# Reading a minibinder's interface with a ParB-like protein

The starting design is a 68-residue minibinder with three helices, set against a largely helical patch on its target, a ParB-like nuclease domain-containing protein from Actinomycetes.

Starting design: QLSPEDRELYETGSRAREEFRRRHGGSGQDARIERALETMIELFEEYLDGDEAAREAFELLADFFRNN

Target: MTKDSDKGHDGNPVLWHGEPEEHDYPAAGRYLSLLTDDARAAAIVESLRLAPVTHHVAKDILRASGLPLLTRDNPHVASDLAKIADGRPLSPVLLVRGDLDAGVAAQIADGYHRVCASYLTDENTDIPVKLVAPIGPGPSRSLEP

Folding the sequences together gives this model.
Amino acid sequence: MTKDSDKGHDGNPVLWHGEPEEHDYPAAGRYLSLLTDDARAAAIVESLRLAPVTHHVAKDILRASGLPLLTRDNPHVASDLAKIADGRPLSPVLLVRGDLDAGVAAQIADGYHRVCASYLTDENTDIPVKLVAPIGPGPSRSLEP
Amino acid sequence: QLSPEDRELYETGSRAREEFRRRHGGSGQDARIERALETMIELFEEYLDGDEAAREAFELLADFFRNN
Repeated sequence: MTKDSDKGHDGNPVLWHGEPEEHDYPAAGRYLSLLTDDARAAAIVESLRLAPVTHHVAKDILRASGLPLLTRDNPHVASDLAKIADGRPLSPVLLVRGDLDAGVAAQIADGYHRVCASYLTDENTDIPVKLVAPIGPGPSRSLEP
Repeated sequence: QLSPEDRELYETGSRAREEFRRRHGGSGQDARIERALETMIELFEEYLDGDEAAREAFELLADFFRNN
């Protein structure tokens, strides 16, 4: 018996759609509207639609976001793990860049559970993402309302 | 009838989107470029109707076009 043949990349690599699904963009917009106004969220969403797909590893995404690793106890992570095990593709992740000098973490605008499920499969899973510039308020706007 | 400042804002954004379209047009993204242009126009109109946050959003999208 061989443990490695059962566990290589174990024949169930994380598979990905080539592009986010269209419904992922309004979901990202709803999340971003908690962080900024609706107009800015809409502009960021259109930027995400046009952004190229790039790749980042799961551990780097979580570390940049500062978010905890959710595990199998989370029903959405469990669902994504089941998709991975069944060879069903996941949707690419939507990211907004952080700002190191301002101490602003990267935002996972859509796909947090998919990042966690990917990490649990292999922390070095290469995840397709659309990444756009940070939420950038005018100098006085984020301070006044 | 636009103030000089509002005309400059619109023209600066329009140049940014034209440069982006020049770099990326015909790459399979034409529908998304047109959708983003519609959003820019809507944001500018909301700004003219008094929504100052829409001006900042317009500039954010113009910056995306400029930098990509």

On binder helix 2, Arg32 forms salt bridges with target Glu19 and Glu22, and Arg35 with target Glu46. Helix 3 runs along the target from Ala39 to Leu50, where binder Phe20, Phe64 and Phe65 gather. Every structure and outcome here is a computational model's view of the interface, not a laboratory measurement. Each candidate is made from the best design so far and compared with it.

## Helix 3 and its neighbours

The first candidate carries E56A, A57G and F65M. Binder Glu56 forms a salt bridge with target Arg40, while Ala57 rests on target Ala39 and Phe65 on target Leu50. Would one anticipate weaker binding?

No, better binding is predicted, and all three substitutions are kept. Ala56 still lies against target Arg40, though Gly57 and Met65 only graze the surface. Binder Ala53 gains contact with target Asp37, and Leu60 loses target Arg40. Smaller residues may let this end of the helix settle differently, but no single substitution can take the credit.

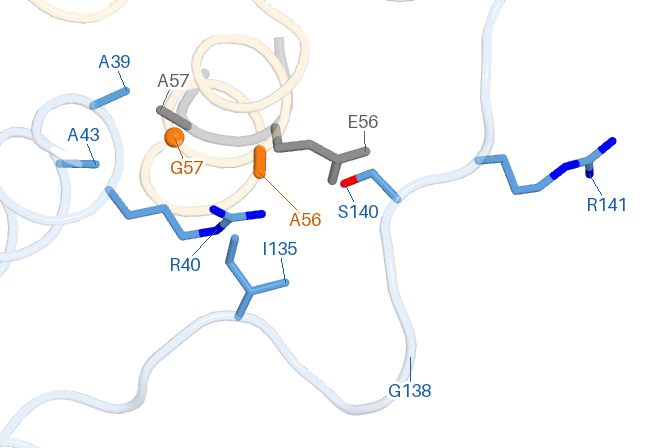
A57G and E56A beside target Ala39, Arg40 and Ala43, with old side chains gray, new ones orange and target residues blue. Here and below, any dashes link polar atoms that lie close in one sampled model; the text follows the consensus of the predictions, so the two can differ.

Binder Ile33 grazes target Leu50, Leu43 rests on target Ala39, and Glu59 has no steady partner. Where does a candidate with I33T, L43F and E59D stand?

Far behind the best design so far, by prediction. Phe43 reaches target Ala39 and Ala43, but binder Leu60 loses target Ile135 and Leu61 loses target Glu46. Thr33 and Asp59 make only glancing contact. The larger ring may displace helix 3.

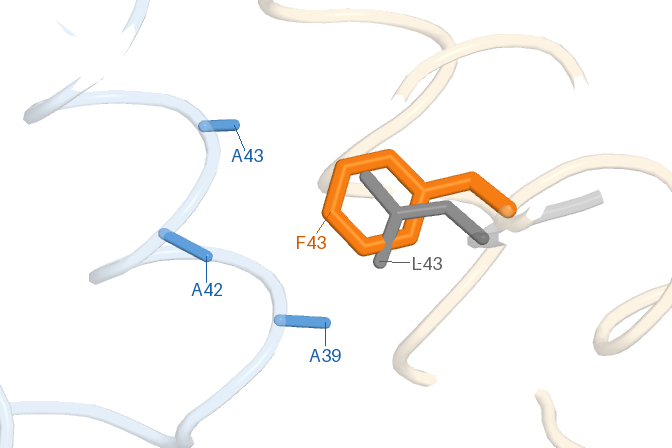
L43F beside target Ala39, Ala42 and Ala43.

Binder Phe64 nestles among target Ser47, Leu50, Ala51 and Val132. Ala36 skims target Glu46 and Leu50, and Ala54 skims target Ala39. Which way does binding move with A36V, A54M and F64N?

Predicted binding falls steeply, and the model finds no reliable placement for the binder. A small polar asparagine is probably a poor replacement for a ring in this mostly nonpolar site.

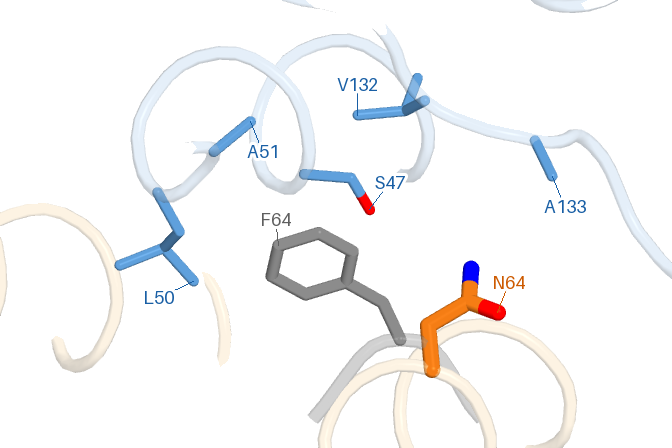
F64N, overlaid on the earlier pose, with target Ser47, Leu50, Ala51 and Val132.

I33A shortens the binder residue grazing target Leu50, and A56L enlarges the one against target Arg40. Is this an improvement?

No, it is a large predicted step backward, with no trustworthy bound arrangement. Leucine may crowd target Arg40, or Ile33 may be needed to support the binder's own fold.

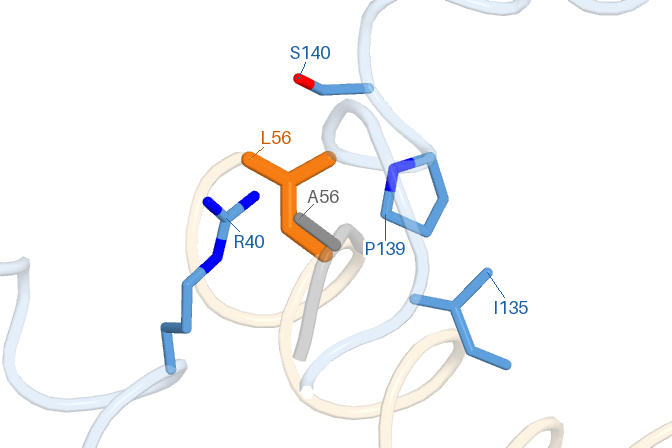
A56L near target Arg40, Ile135, Pro139 and Ser140.

Binder Asp63 has no steady partner, while Phe64 fills the site between target Ser47 and Val132. How would D63N and F64Y change engagement?

They strengthen it in the model, and both are carried forward. Tyr64 keeps the ring's contacts, and Asn63 brushes target Ile135 and Gly136. Binder Gln29 gains a hydrogen bond to the backbone of target Leu50, and Met65 settles against that leucine, although Arg32 lets go of target Arg49. The added hydroxyl or the removed charge could each be helping.

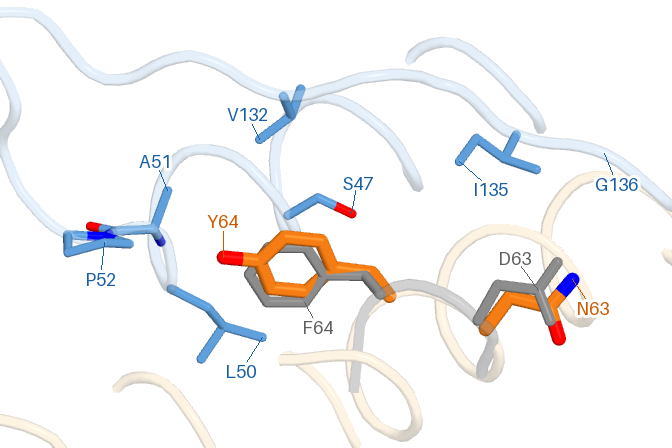
F64Y and D63N with target Ser47, Leu50, Val132, Ile135 and Gly136.

L43F enlarges the binder's contact with target Ala39, and Y64K replaces the ring beside target Leu50 and Val132. Does this pair gain affinity?

No, predicted affinity drops sharply, and the binder's position becomes uncertain. Lysine puts a charge where a ring covered nonpolar surface, which is probably costly, but Phe43 also appeared in an earlier setback.

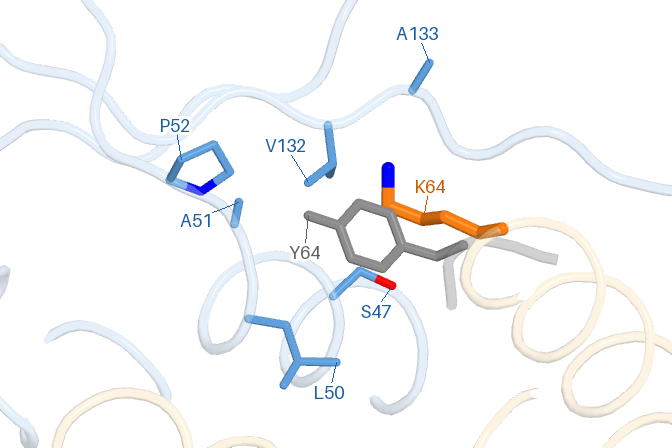
Y64K, overlaid on the earlier pose, with target Ser47, Leu50 and Val132.

## The arginines and the nonpolar middle

Binder Arg32 pairs with target Glu19 and Arg35 with target Glu46, yet they sit near like charges, target Lys130 and Arg49 respectively. Would one expect R32Y and R35F to bind less well?

Yes, much weaker binding is expected, and no convincing complex emerges. The salt bridges seem to be worth more than any relief from repulsion, though the rings may also fit poorly.

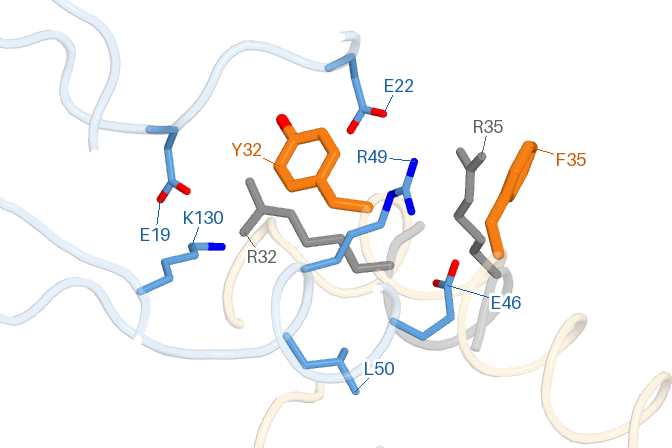
R32Y and R35F, overlaid on the earlier pose, with target Glu19, Glu46, Arg49 and Lys130.

Binder Leu43 meets target Ala39, Leu61 meets target Glu46, and Tyr64 lies by target Leu50. Where do the conservative substitutions L43I, L61M and Y64F leave the design?

Far behind in predicted binding, without a dependable pose. Phenylalanine at 64 docked in earlier designs, so suspicion leans toward the replaced leucines. Isoleucine branches nearer the backbone and methionine is more flexible, so equal greasiness need not mean equal fit.

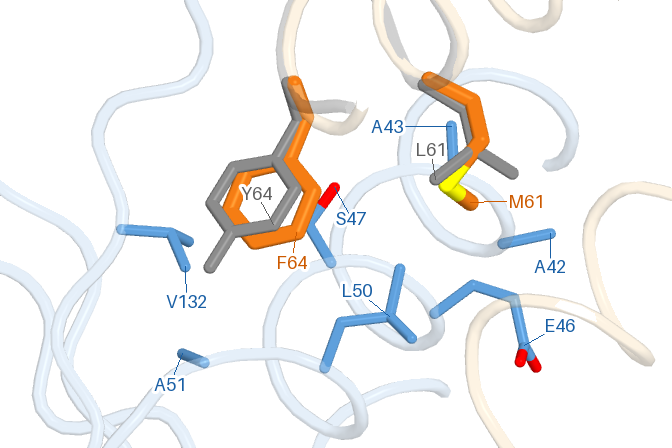
Y64F and L61M, overlaid on the earlier pose, with target Ala43, Glu46, Ser47 and Leu50.

Binder Leu60 sits against target Ala43, Ile44 and Pro134, with Leu61 on target Glu46 and Tyr64 by target Val132. In which direction do L60V, L61I and Y64R move binding?

Sharply downward in the prediction, which cannot place the binder with confidence. Valine shortens the reach into a nonpolar patch, and arginine brings charge to the ring's site. Either could explain the loss.

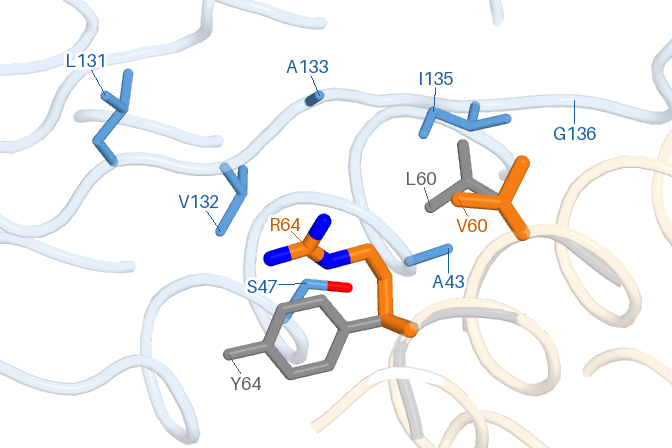
L60V and Y64R, overlaid on the earlier pose, with target Ala43, Ser47, Val132 and Ile135.

## From target Asp37 to Leu50

L43A trims the binder side chain on target Ala39, while A53L enlarges the one on target Asp37. Is this redistribution of bulk an improvement?

No, predicted binding is far worse, and the docking is unresolved. Added bulk at 53 apparently cannot make up for the loss at 43, and may itself crowd the target.

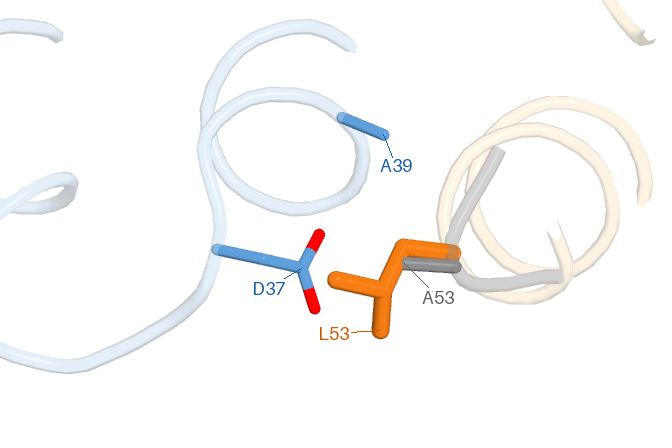
A53L, overlaid on the earlier pose, with target Asp37 and Ala39.

Binder Ile33 skims target Leu50, Leu60 covers the patch around target Ile44, and Leu61 touches target Glu46. What would I33L, L60W and L61N do to engagement?

They greatly weaken modelled engagement, leaving no credible pose to inspect. Tryptophan may be too large for the patch, while asparagine removes nonpolar surface and tends to suit helices less well than leucine.

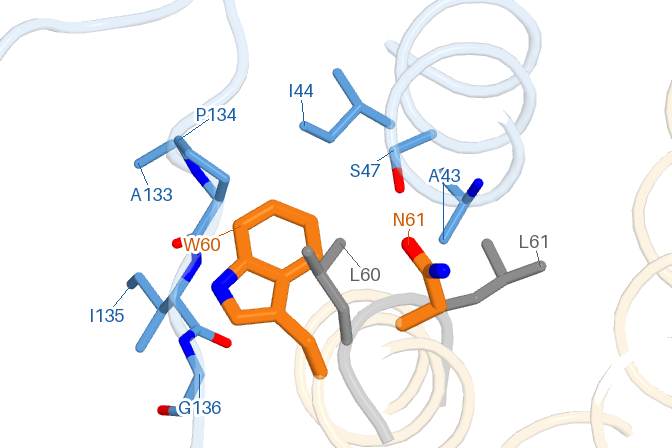
L60W and L61N, overlaid on the earlier pose, with target Ala43, Ile44, Ser47 and Pro134.

Binder Phe20 reaches from helix 1 to target Leu50, and Ala56 rests on target Arg40. Do F20V and A56N raise affinity?

No, computed affinity is greatly reduced. Val20 makes no steady contact, Asn56 merely brushes target Arg40 and Pro137, and binder Ala53 loses target Asp37. Although Arg32 regains contact with target Arg49, both ends of the interface appear to loosen.

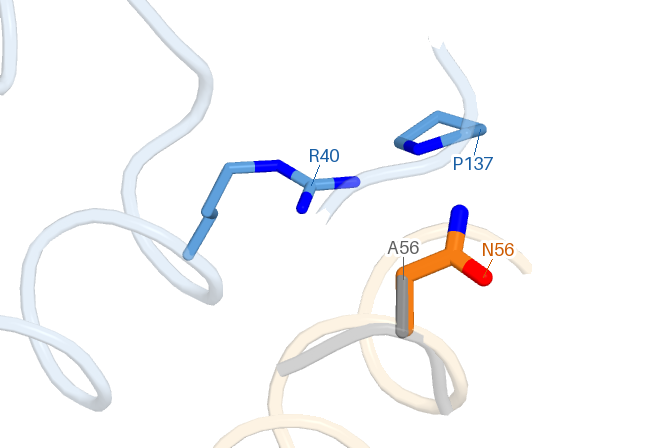
A56N with target Arg40 and Pro137.

Binder Ala53 touches target Asp37, Glu59 grazes target Pro137, and Tyr64 spans target Ser47, Leu50, Ala51 and Val132. Should one anticipate poorer binding from A53M, E59F and Y64I?

Yes, far poorer binding is anticipated, with no settled placement. More hydrophobicity is evidently not enough. Isoleucine may lack the ring's reach and flat face, though the other substitutions could contribute.

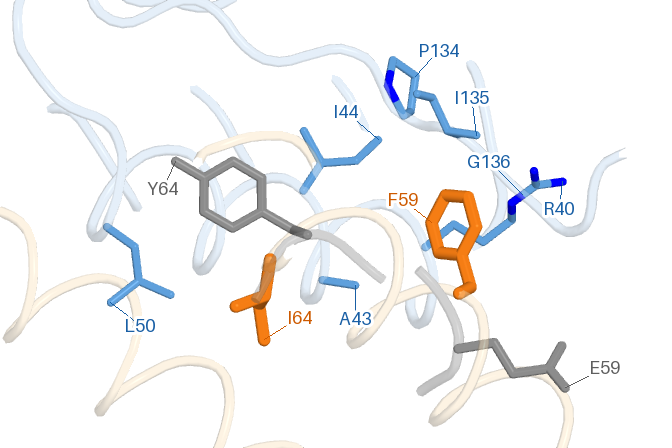
Y64I and E59F, overlaid on the earlier pose, with target Arg40, Ile44, Leu50 and Pro134.

Binder Arg32 bridges to target Glu19, and Gly57 lightly touches target Ala39, Arg40 and Ala43. Where does a candidate with R32A and G57S stand?

It trails far behind in the prediction, and its pose is unreliable. Alanine cannot form the salt bridge, and serine adds a side chain where the helices may need to approach closely.

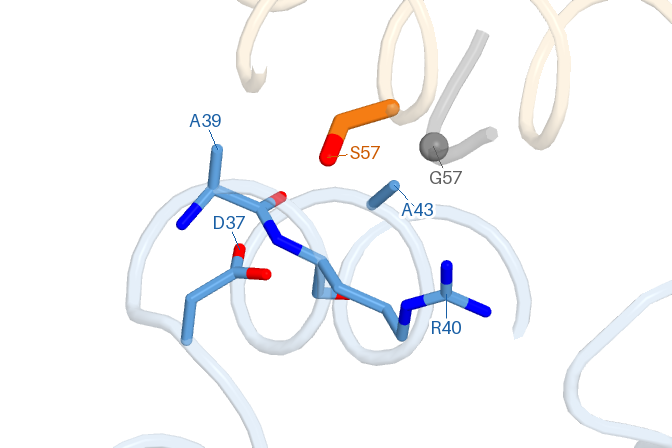
G57S with target Asp37, Ala39, Arg40 and Ala43.

## Helix 2 beside target Arg49

Binder Gln29 hydrogen-bonds to the backbone of target Leu50, while the binder's own Arg17 and Glu46 have no steady target contact. Which way does binding go with R17V, Q29L and E46A?

Upward, by prediction, and this becomes the best design so far. Leu29 only grazes target Leu50, and Val17 and Ala46 still lack steady partners. Binder Arg32, however, again lies against target Arg49 and hydrogen-bonds to its backbone. That may help, but the contacts do not reveal which substitution is responsible.

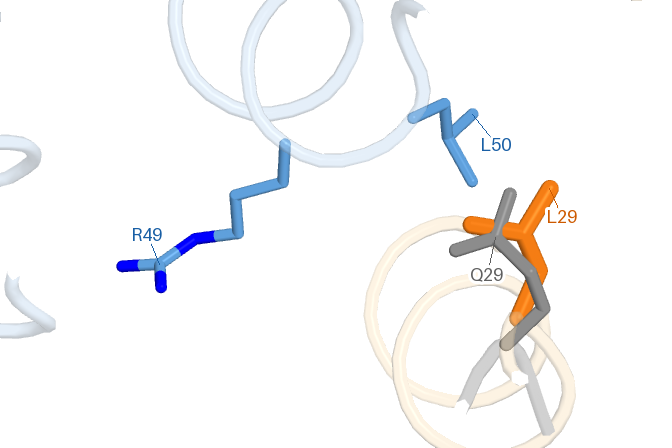
Q29L with target Arg49 and Leu50.

Binder Arg35 pairs with target Glu46, Ala36 skims target Glu46 and Leu50, and Ala56 meets target Arg40. Do R35M, A36R and A56V improve the design?

No, they are a large step backward in modelled binding, with no clear docking. An arginine one position along probably cannot recreate the salt bridge, and both alanine sites may have little spare room.

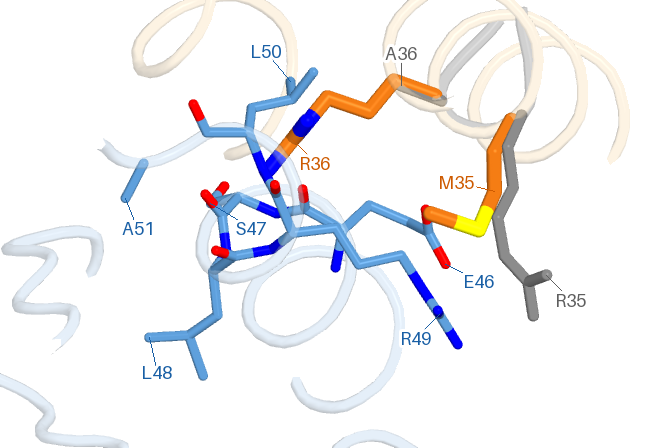
R35M and A36R, overlaid on the earlier pose, with target Glu46, Arg49 and Leu50.

Binder Leu29 grazes target Leu50, Ala56 rests on target Arg40, and Tyr64 contacts target Ser47, Leu50 and Val132. How would L29Y, A56G and Y64F alter engagement?

They weaken it in the model. Yet Tyr29 lies against target Leu50 and hydrogen-bonds to its backbone, Phe64 keeps the ring's contacts and adds target Ala51, and binder Glu59 reaches target Leu143. Gly56 hardly touches target Arg40. The contacts alone do not explain the decline, though losing alanine's methyl and helix preference, or tyrosine's hydroxyl, might.

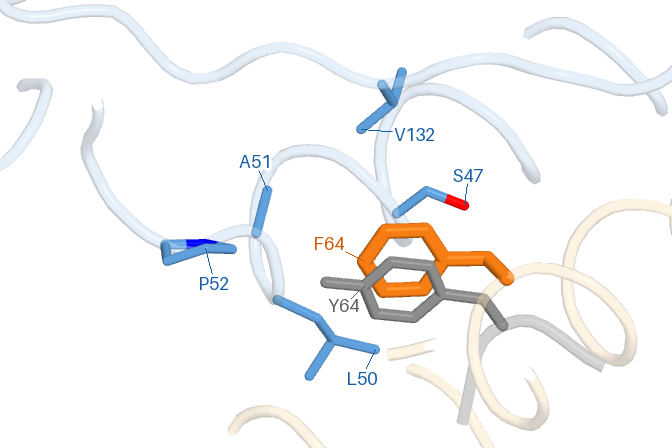
Y64F with target Ser47, Leu50, Ala51 and Val132.

Binder Arg32 and Arg35 bridge to target Glu19 and Glu46, and Ala56 faces target Arg40. Is there affinity to gain from R32Q, R35K and A56D?

No, predicted affinity falls. Asp56 forms a salt bridge with target Arg40, but Gln32 and Lys35 lose the glutamates while still touching target Arg49. Positive charge alone does not preserve the pairing at 35, suggesting that arginine's reach and shape matter.

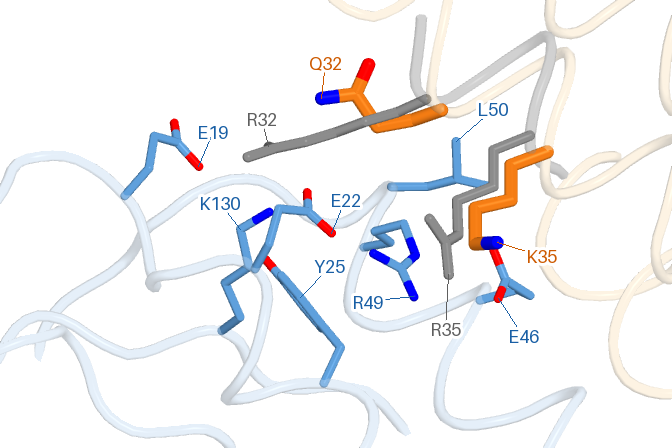
R32Q and R35K with target Glu19, Glu22, Glu46 and Arg49.

Binder Arg35 pairs with target Glu46, Ala53 touches target Asp37, and Leu60 fits among target Arg40, Ala43, Ile44 and Pro134. Would one expect weaker binding with R35Q, A53P and L60S?

Yes, much weaker binding is predicted. Gln35 retains only target Arg49, Ser60 trades leucine's partners for target Ile135, and binder Ala56 loses target Arg40. Pro53 keeps target Asp37, and Arg32 gains a salt bridge with target Glu22, but the vacated nonpolar patch and the lost pairing at 35 probably outweigh that gain.

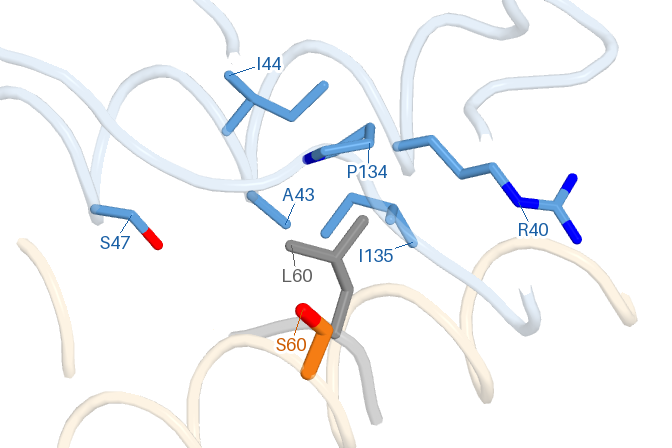
L60S with target Arg40, Ala43, Ile44, Pro134 and Ile135.

## The whole interface

The best design overall carries R17V, Q29L, E46A, E56A, A57G, D63N, F64Y and F65M. It is predicted to bind far better than the start, and its interface is modelled with confidence.

Final design: QLSPEDRELYETGSRAVEEFRRRHGGSGLDARIERALETMIELFEAYLDGDEAARAGFELLANYMRNN

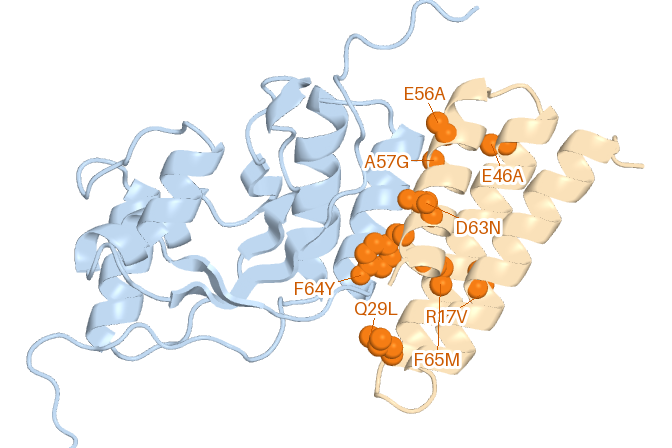
The final complex, with the target pale blue, the binder pale orange and side chains that differ from the start as orange spheres.

Because substitutions always came in groups, the preferences at individual positions are inferences. On helix 2, the predictions favor arginines at binder positions 32 and 35, pairing with target Glu19 and Glu46 and lying against target Arg49. Binder Thr39 also touches target Glu46, but was never varied.

In the middle, they favor leucines: binder Leu43 on target Ala39, Leu60 on the patch around target Ile44 and Pro134, and Leu61 on target Ala43 and Glu46. Position 64 suits an aromatic ring, tyrosine in the best design, against target Ser47, Leu50 and Val132. Binder Phe20 and Met65 help cover target Leu50. Facing target Asp37 through Arg40, the favored binder residues are small: Ala53, Ala56 and Gly57.

The predictions argue against replacing the arginines, reshaping the leucines, removing the ring or enlarging the small residues. A salt bridge to target Arg40 appears dispensable, and a new contact seems a poor trade when it costs one of these anchors.